# Fitting a nanobody around a ferredoxin loop

A leucine on a loop sat at the centre of this binding site, with nanobody side chains gathered around it. It belonged to the target, a (2Fe-2S) ferredoxin domain-containing protein from an Armatimonadota bacterium. Every structure and change in binding described here was computed, not measured.

The target sequence: MVDVRVCVGSSCHLRGGAKTLKLLHTLINDAGVQGQVSLRADLCLASCLGAPNVLVDGEPFGGVTPDRAEDFFRERILPKVRNGVGAGDRLD

The starting nanobody: QLQLVESGGGLVQAGGSLRLSCTASGSAYQMGWFRQGPGKEREFVAVINWDGSKTYYVDSVKGRFTISRDNAKNTLYLQMNSLKSEDTAVYYCAAIDRYNYLDVYWGKGTRVTVSS

Predicted structure:
């Protein structure tokens, strides 16, 4: 199970965090991997004032705007599902 | 669907204190405060996790503002001390639903005006 958290706080919201969340939700469903990706909103990733606005299995990624969401999904989320590498569970 | 109602806003002198409340209609996993000042974008102020054990603040309010919650009352608080004119804003409560982590809810806001 790949854990994906997207910041939807105000600063991230104005830069499209909620839109990025919705686009990733659609991409996950369209790829048929909704059973293998846990997607969640977060009001603050403890670093949303800095660069990163998405965590994938605890690894921070910044600048994941709506226009980059598809490339991000293909580059950082989908390979973990297909390779089974996302087994590092950080959900406590 | 969570309903969020803020209260406690008002007019206060610089250096003064004010306590905001936000009552939720049900359980929330994560709750937080945001604010929008005149002519500014809405910005993060503070966030608190379900059991209150983790909090995070924007640097400009650290040491002056304290976020807390009372789960028995489904209520979020923001104690604001040493208020400055730049704290003037509409303050919004936000929550992520306890049972649907894709659902983010916002209150209508409460106005805080800090006179110099």
């Amino acid at each position: 199970m790949v854990d994906v958290r997207v910041c939807v706080g105000s600063s991230c919201h104005l830069r499209g965090g909620a839109k990025t969340l919705k686009l990733l939700h659609t991409l996950i469903n369209d790829a048929g991997v909704q059973g293998q990706v846990s997607l969640r909103a977060d009001l603050c990733l403890a670093s949303c004032l800095g660069a990163p606005n998405v965590l994938v299995d605890g690894e921070p990624f910044g600048g994941v705007t709506p226009d980059r969401a598809e490339d991000f999904f293909r580059e950082r989320i989908l390979p973990k599902v297909r390779n089974g590498v996302g087994a590092g569970d950080r959900l406590d | 669907q969570l309903q969020l109602v803020e209260s406690g806003g008002g007019l206060v002198q610089a250096g003064g204190s004010l306590r905001l409340s936000c009552t939720a209609s049900g359980s929330a996993y994560q709750m937080g405060w945001f604010r929008q000042g005149p002519g500014k974008e809405r910005e993060f102020v503070a966030v608190i996790n379900w059991d209150g054990s983790k909090t995070y603040y924007v640097d400009s309010v650290k040491g002056r503002f304290t976020i807390s919650r009372d789960n028995a009352k489904n209520t979020l608080y923001l104690q604001m001390n040493s208020l400055k004119s730049e704290d003037t804003a509409v303050y919004y409560c936000a929550a992520i639903d306890r049972y649907n982590y894709l659902d983010v809810y916002w209150g209508k806001g409460t106005r805080v005006t800090v006179s110099s």

Numbering runs sequentially along each chain, without an antibody scheme. That leucine, target L43, touched binder Q30, F34, V47, A94 and I96. Nearby, binder Y101 lay along a target strand at R40 and A41, while binder L102 reached toward a helix. Each variant was built on and compared with the working design, meaning the best so far.

## 1. V47→I and V104→W

Together, V47→I and V104→W greatly weakened the predicted interaction. Binder V47 had rested against target L43 and C44, and binder V104 against target V8. The variant could not be placed reliably. Added bulk may have crowded either spot, but this pair alone could not show which.

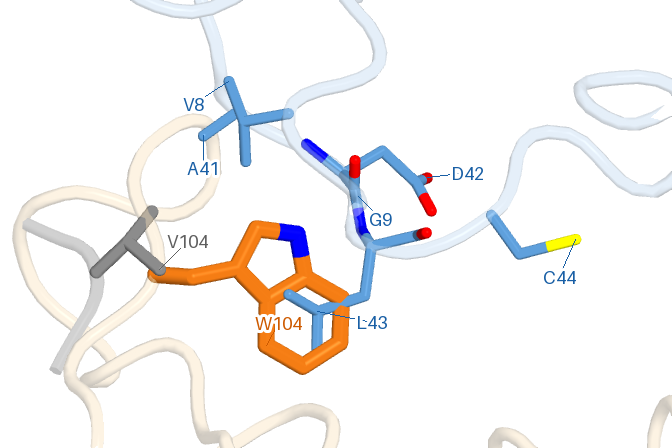
V104→W overlaid on the earlier pose near target V8, G9 and L43, with the old side chain gray, the new one orange and target residues blue. These views use one predicted model apiece and draw its polar contacts as dashes; the discussion ignores those that don't recur across predictions.

## 2. M31→K

With M31→K, modelled engagement of the target persisted essentially unchanged. Methionine and lysine each only grazed target L43, which may explain why adding a charge mattered so little. Neutral substitutions like this one were not carried forward.

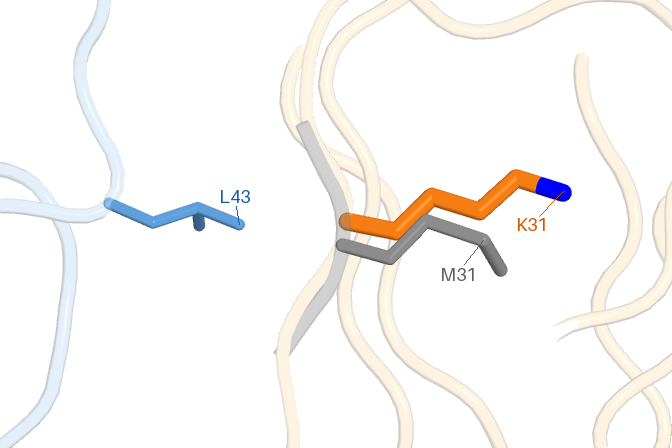
M31→K beside target L43.

## 3. M31→L

After M31→L, the predicted interface was plausibly as stable as before. Leucine also just brushed target L43. Elsewhere, binder R42 and W106 picked up target S11 and L14, respectively, while binder I96 and L102 let go of target D42 and R40.

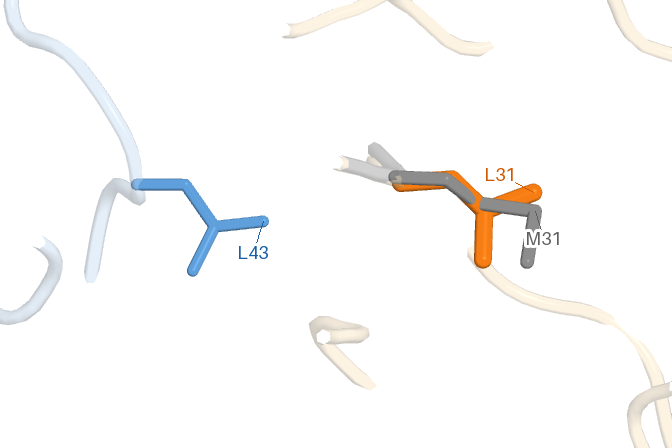
M31→L beside target L43.

## 4. Y56→L and A94→W

The variant with Y56→L and A94→W came out as strongly affinity-reducing in the prediction. Binder Y56 had leaned on target A46, and binder A94 on target L43, but no dependable complex emerged afterward. Tryptophan may not have fitted a space that suited alanine's methyl group, though losing the tyrosine could also have contributed.

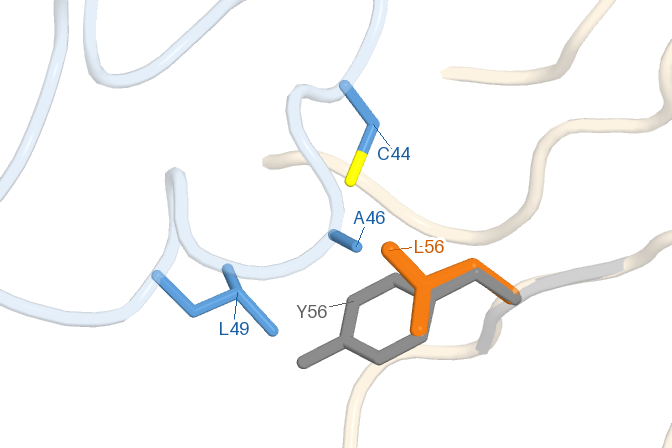
Y56→L overlaid on the earlier pose, with target C44, A46 and L49.

## 5. G32→R and I96→L

G32→R with I96→L was predicted to weaken the interaction severely. Binder G32 had lain just within reach of target L43, and binder I96 had covered target A41, D42 and L43. The new contacts were uncertain. A long, charged arginine beside a hydrophobic cluster was a plausible problem, but it was not tested alone.

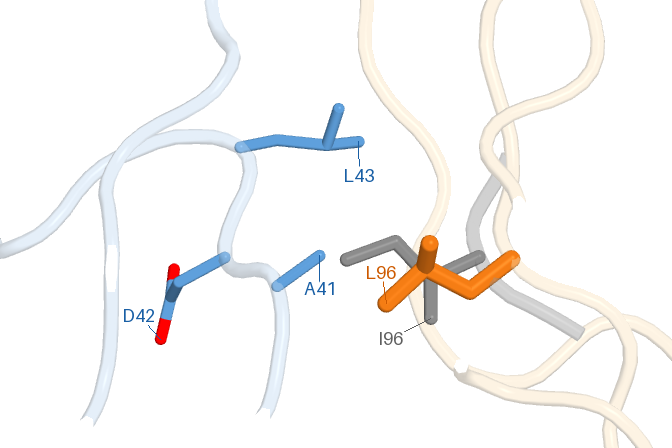
I96→L overlaid on the earlier pose, with target A41, D42 and L43.

## 6. V47→L and I96→V

Predicted engagement by the V47→L and I96→V variant held steady. Binder L47 still met target L43 and C44. The shorter V96 gave up target A41 and D42 but kept L43, suggesting that the leucine was its more important partner.

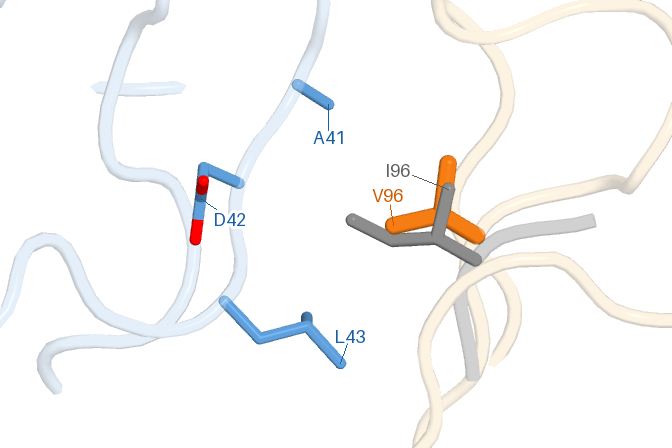
I96→V with target A41, D42 and L43.

## 7. A94→M and L102→V

After A94→M and L102→V, the modelled interface looked far less stable. Binder A94 had touched target L43, while binder L102 had spanned target L21 and H25 on the helix and L39 and R40 on the strand. No trustworthy arrangement replaced those contacts. Methionine may have been too long, valine too short, or both.

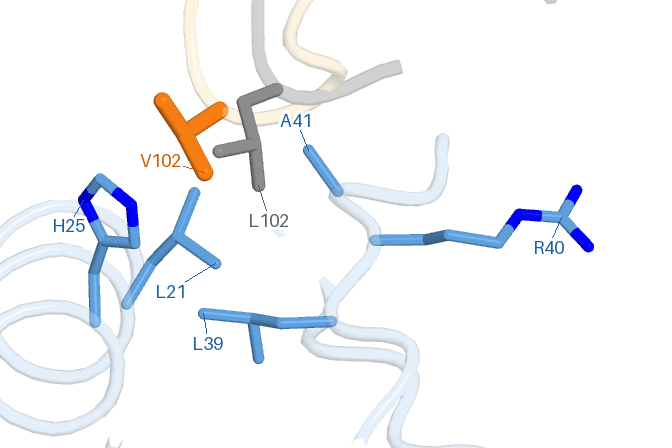
L102→V with target L21, H25, L39 and R40.

## 8. V47→F and L102→W

The prediction classed V47→F with L102→W as affinity-reducing. Large aromatic rings replaced aliphatic side chains that had fitted against target L43 and C44 and between the target's helix and strand. Crowding was possible at either site, but the variant's placement was too uncertain to tell.

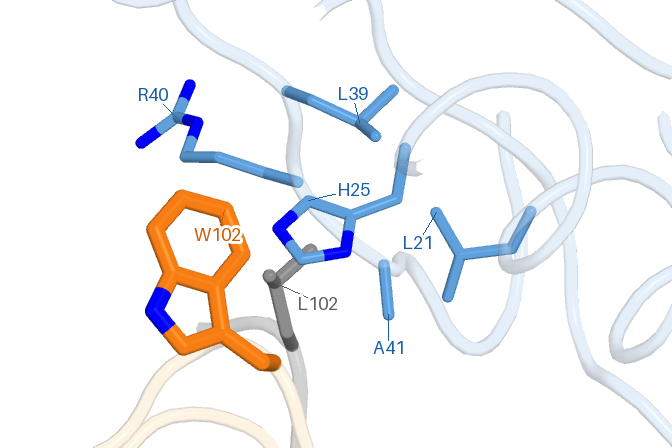
L102→W overlaid on the earlier pose, with target L21, H25, L39 and R40.

## 9. A28→T and D51→S

The thing to know about A28→T and D51→S is that they left the predicted interaction alone. Neither binder position made lasting contact with the target before or after, so their size and charge probably had little to act on.

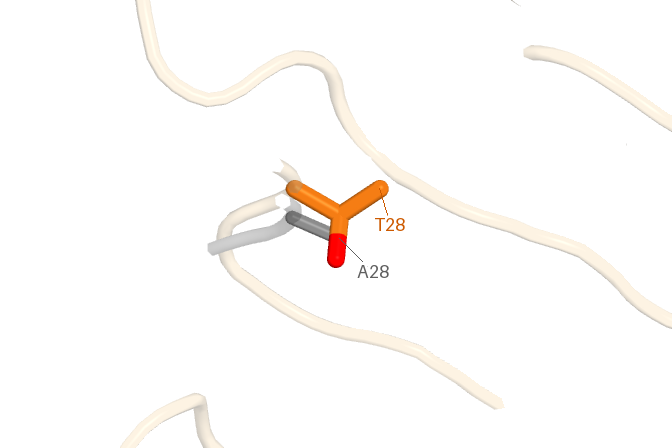
A28→T, with no target residue close enough to be drawn.

## 10. A94→W and L102→I

With A94→W and L102→I, computed engagement waned sharply. The original side chains had met target L43 and the patch around target L21 and L39, whereas the variant had no clear placement. Every enlargement of binder A94 had now accompanied a large loss. That suggested tight space beside target L43, although a second substitution was always present.

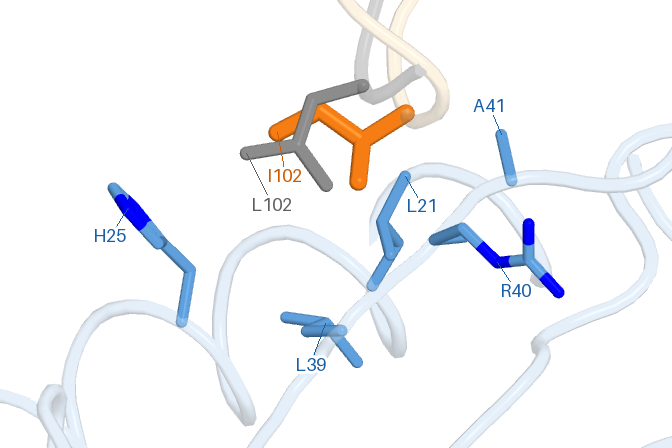
L102→I overlaid on the earlier pose, with target L21, H25, L39 and R40.

## 11. I96→L and Y101→F

After I96→L and Y101→F, the modelled interface appeared about as stable as before. Binder L96 retained target A41, D42 and L43. Binder F101 stayed against target R40, though its backbone hydrogen bond to target A41 dropped out. Since leucine was tolerated here, G32→R became the likelier cause of the loss in variant 5.

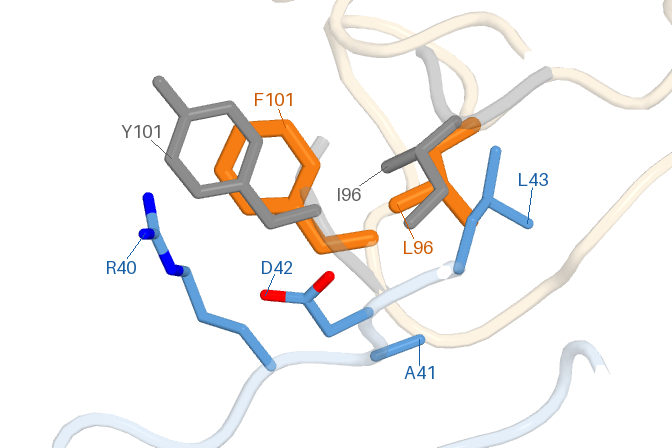
I96→L and Y101→F with target R40, A41, D42 and L43.

## 12. V47→I

On its own, V47→I was predicted to be affinity-neutral. Isoleucine sat against target L43 and C44 just as valine had, so there seemed to be room for an extra carbon. This pointed to V104→W, alone or through the pairing, as the trouble in variant 1.

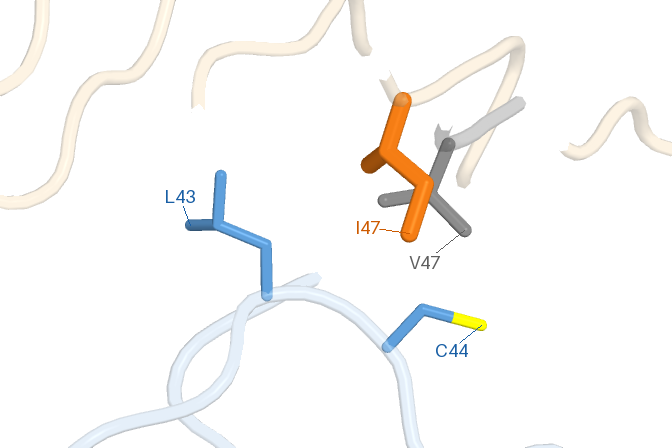
V47→I with target L43 and C44.

## 13. Y56→H

Y56→H left the computed interaction much as it was. Tyrosine had pressed against target A46, while the smaller, more polar histidine only skimmed target C44 and A46. Close packing at this part of the loop was apparently dispensable.

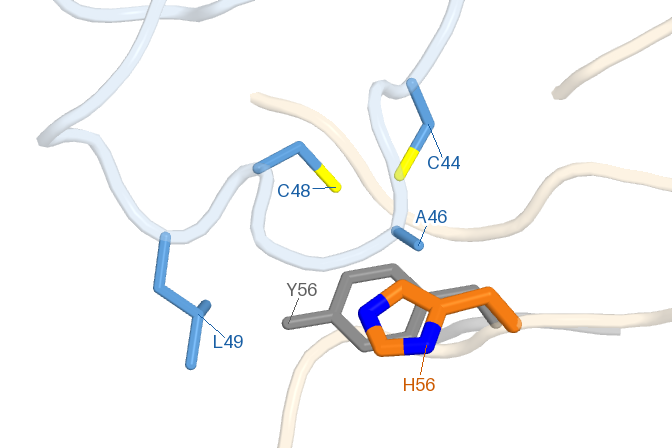
Y56→H with target C44, A46, C48 and L49.

## 14. G32→F

Predicted engagement by the G32→F variant fell steeply. Glycine had made only glancing contact with target L43, and with phenylalanine no convincing complex formed. Having no side chain, glycine probably left room that the target's leucine or the nanobody's own packing needed. A residue can matter for the space it leaves open.

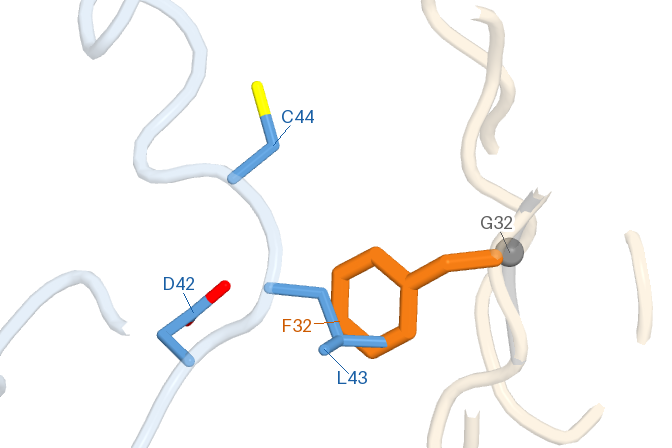
G32→F overlaid on the earlier pose, with target D42, L43 and C44.

## 15. G32→M and Y56→F

After G32→M and Y56→F, the interface was expected to be far less stable. The old contacts, with target L43 and A46 respectively, had no reliably modelled successors. Y56→F removed only a hydroxyl at a position that had accepted histidine, so filling the glycine's space was the more likely cause.

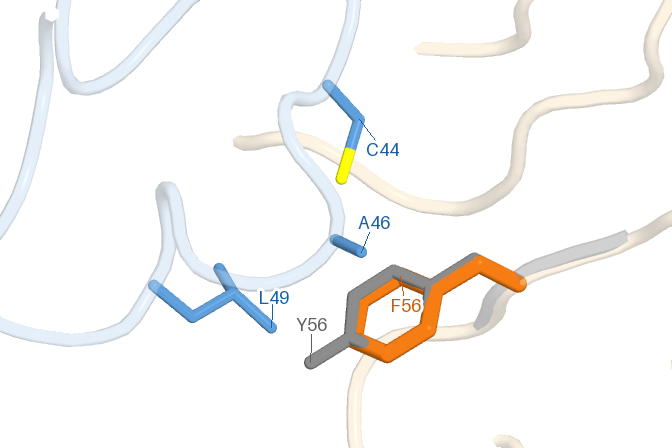
Y56→F overlaid on the earlier pose, with target C44, A46 and L49.

## 16. V104→F

V104→F came out as affinity-enhancing in the prediction. Valine had reached only target V8, while phenylalanine kept that contact and extended to target A18 on the helix. The gain came even though binder I96 lost target D42 and binder L102 lost target R40. A single ring plausibly filled a hydrophobic space that the larger tryptophan of variant 1 may have overfilled. This variant became the working design.

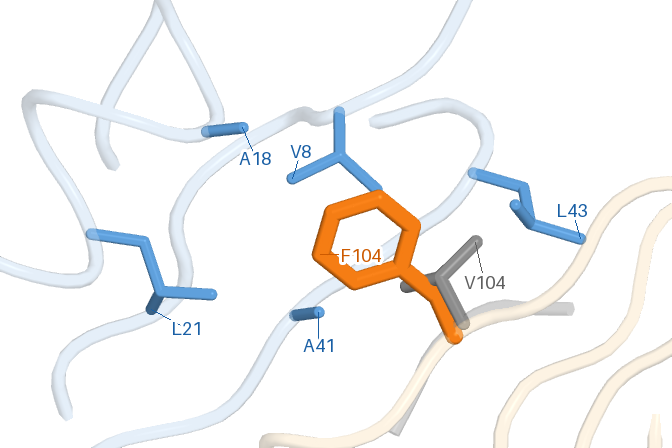
V104→F with target V8, A18, L21, A41 and L43.

## 17. L102→S

Added to the design carrying F104, L102→S weakened the predicted interaction. Leucine had nestled against target L21, H25 and L39, whereas serine made only faint contact with target L21, L39, R40 and A41. The small polar side chain probably left this largely hydrophobic patch poorly covered, and leucine was retained.

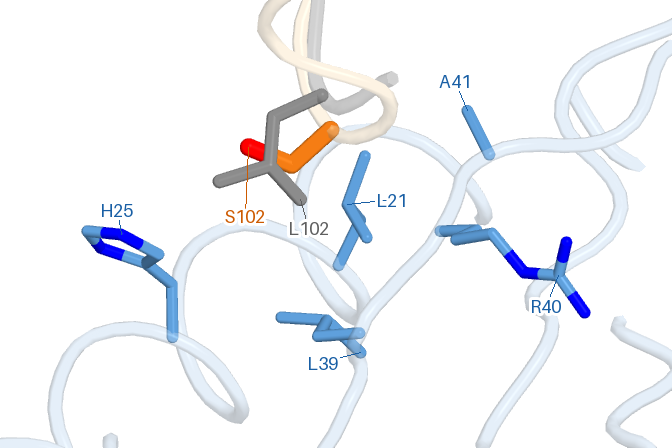
L102→S with target L21, H25, L39, R40 and A41.

## 18. Q30→N

With Q30→N, modelled engagement waned drastically. Binder Q30 had hydrogen-bonded to target D42 and the backbone of target L43, while also lying against that leucine. The variant could not be positioned with any certainty. Asparagine carries the same amide on a chain one carbon shorter, so it probably could not reach those partners. Glutamine stayed.

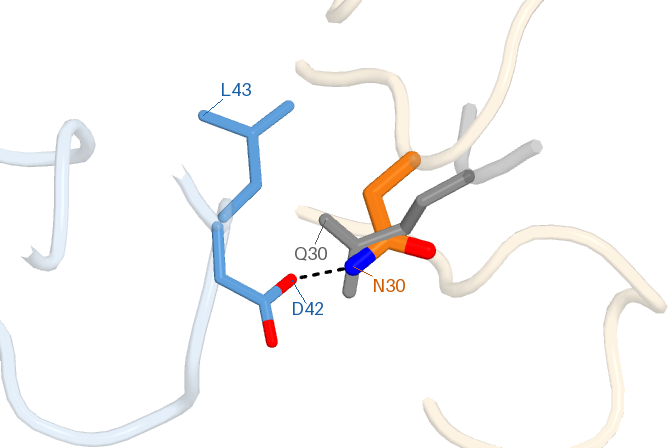
Q30→N with target D42 and L43.

## 19. Y29→D and Y101→L

After Y29→D and Y101→L, the interface was predicted to be far more stable. Binder Y29 had scarcely met target R40, but the negatively charged D29 formed a salt bridge with it. Binder L101 kept the packing on target R40 and the backbone hydrogen bond to target A41, and binder L102 regained contact with the arginine. The charge pair was an appealing explanation, but neither substitution was tested alone. Both were carried forward.

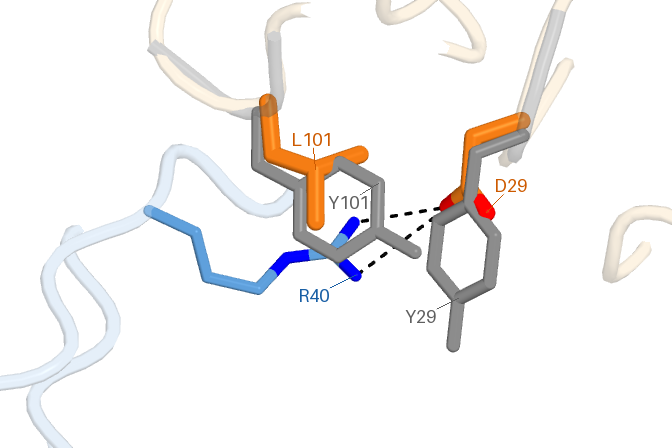
Y29→D and Y101→L around target R40.

## The resulting design

The best design overall was variant 19, which combined Y29→D, Y101→L and V104→F.

Its sequence: QLQLVESGGGLVQAGGSLRLSCTASGSADQMGWFRQGPGKEREFVAVINWDGSKTYYVDSVKGRFTISRDNAKNTLYLQMNSLKSEDTAVYYCAAIDRYNLLDFYWGKGTRVTVSS

Its predicted binding was far better than the starting nanobody's, although the modelled interface was only moderately certain. In that complex, binder F104 also touched target L21, and binder E41 formed a salt bridge with target R15.

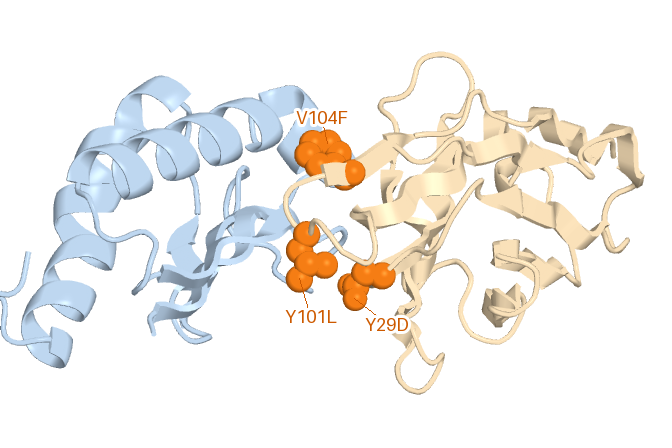
The whole final complex, with the target pale blue, the binder pale orange and the side chains that differ from the start as orange spheres.

## What this target wants from a binder

Around target L43, the predictions favored a snug, mostly hydrophobic cradle. Binder Q30 supplied hydrogen bonds, F34 an aromatic wall, and positions 47 and 96 medium aliphatic side chains, with some freedom among valine, leucine and isoleucine. Binder G32 and, less certainly, A94 were best kept small.

Toward the target's helix, they favored leucine at binder position 102 and phenylalanine at 104. Around target R40, they favored aspartate at binder position 29 together with leucine at 101, whose backbone paired with target A41. Binder positions 28, 31 and 51 tolerated the substitutions tried, and 56 accepted histidine.

The predictions argued against bulk at binder position 32, a shorter amide at 30 and a small polar residue at 102. On the weaker evidence of paired substitutions, large residues at 94 and tryptophan at 104 were also best avoided.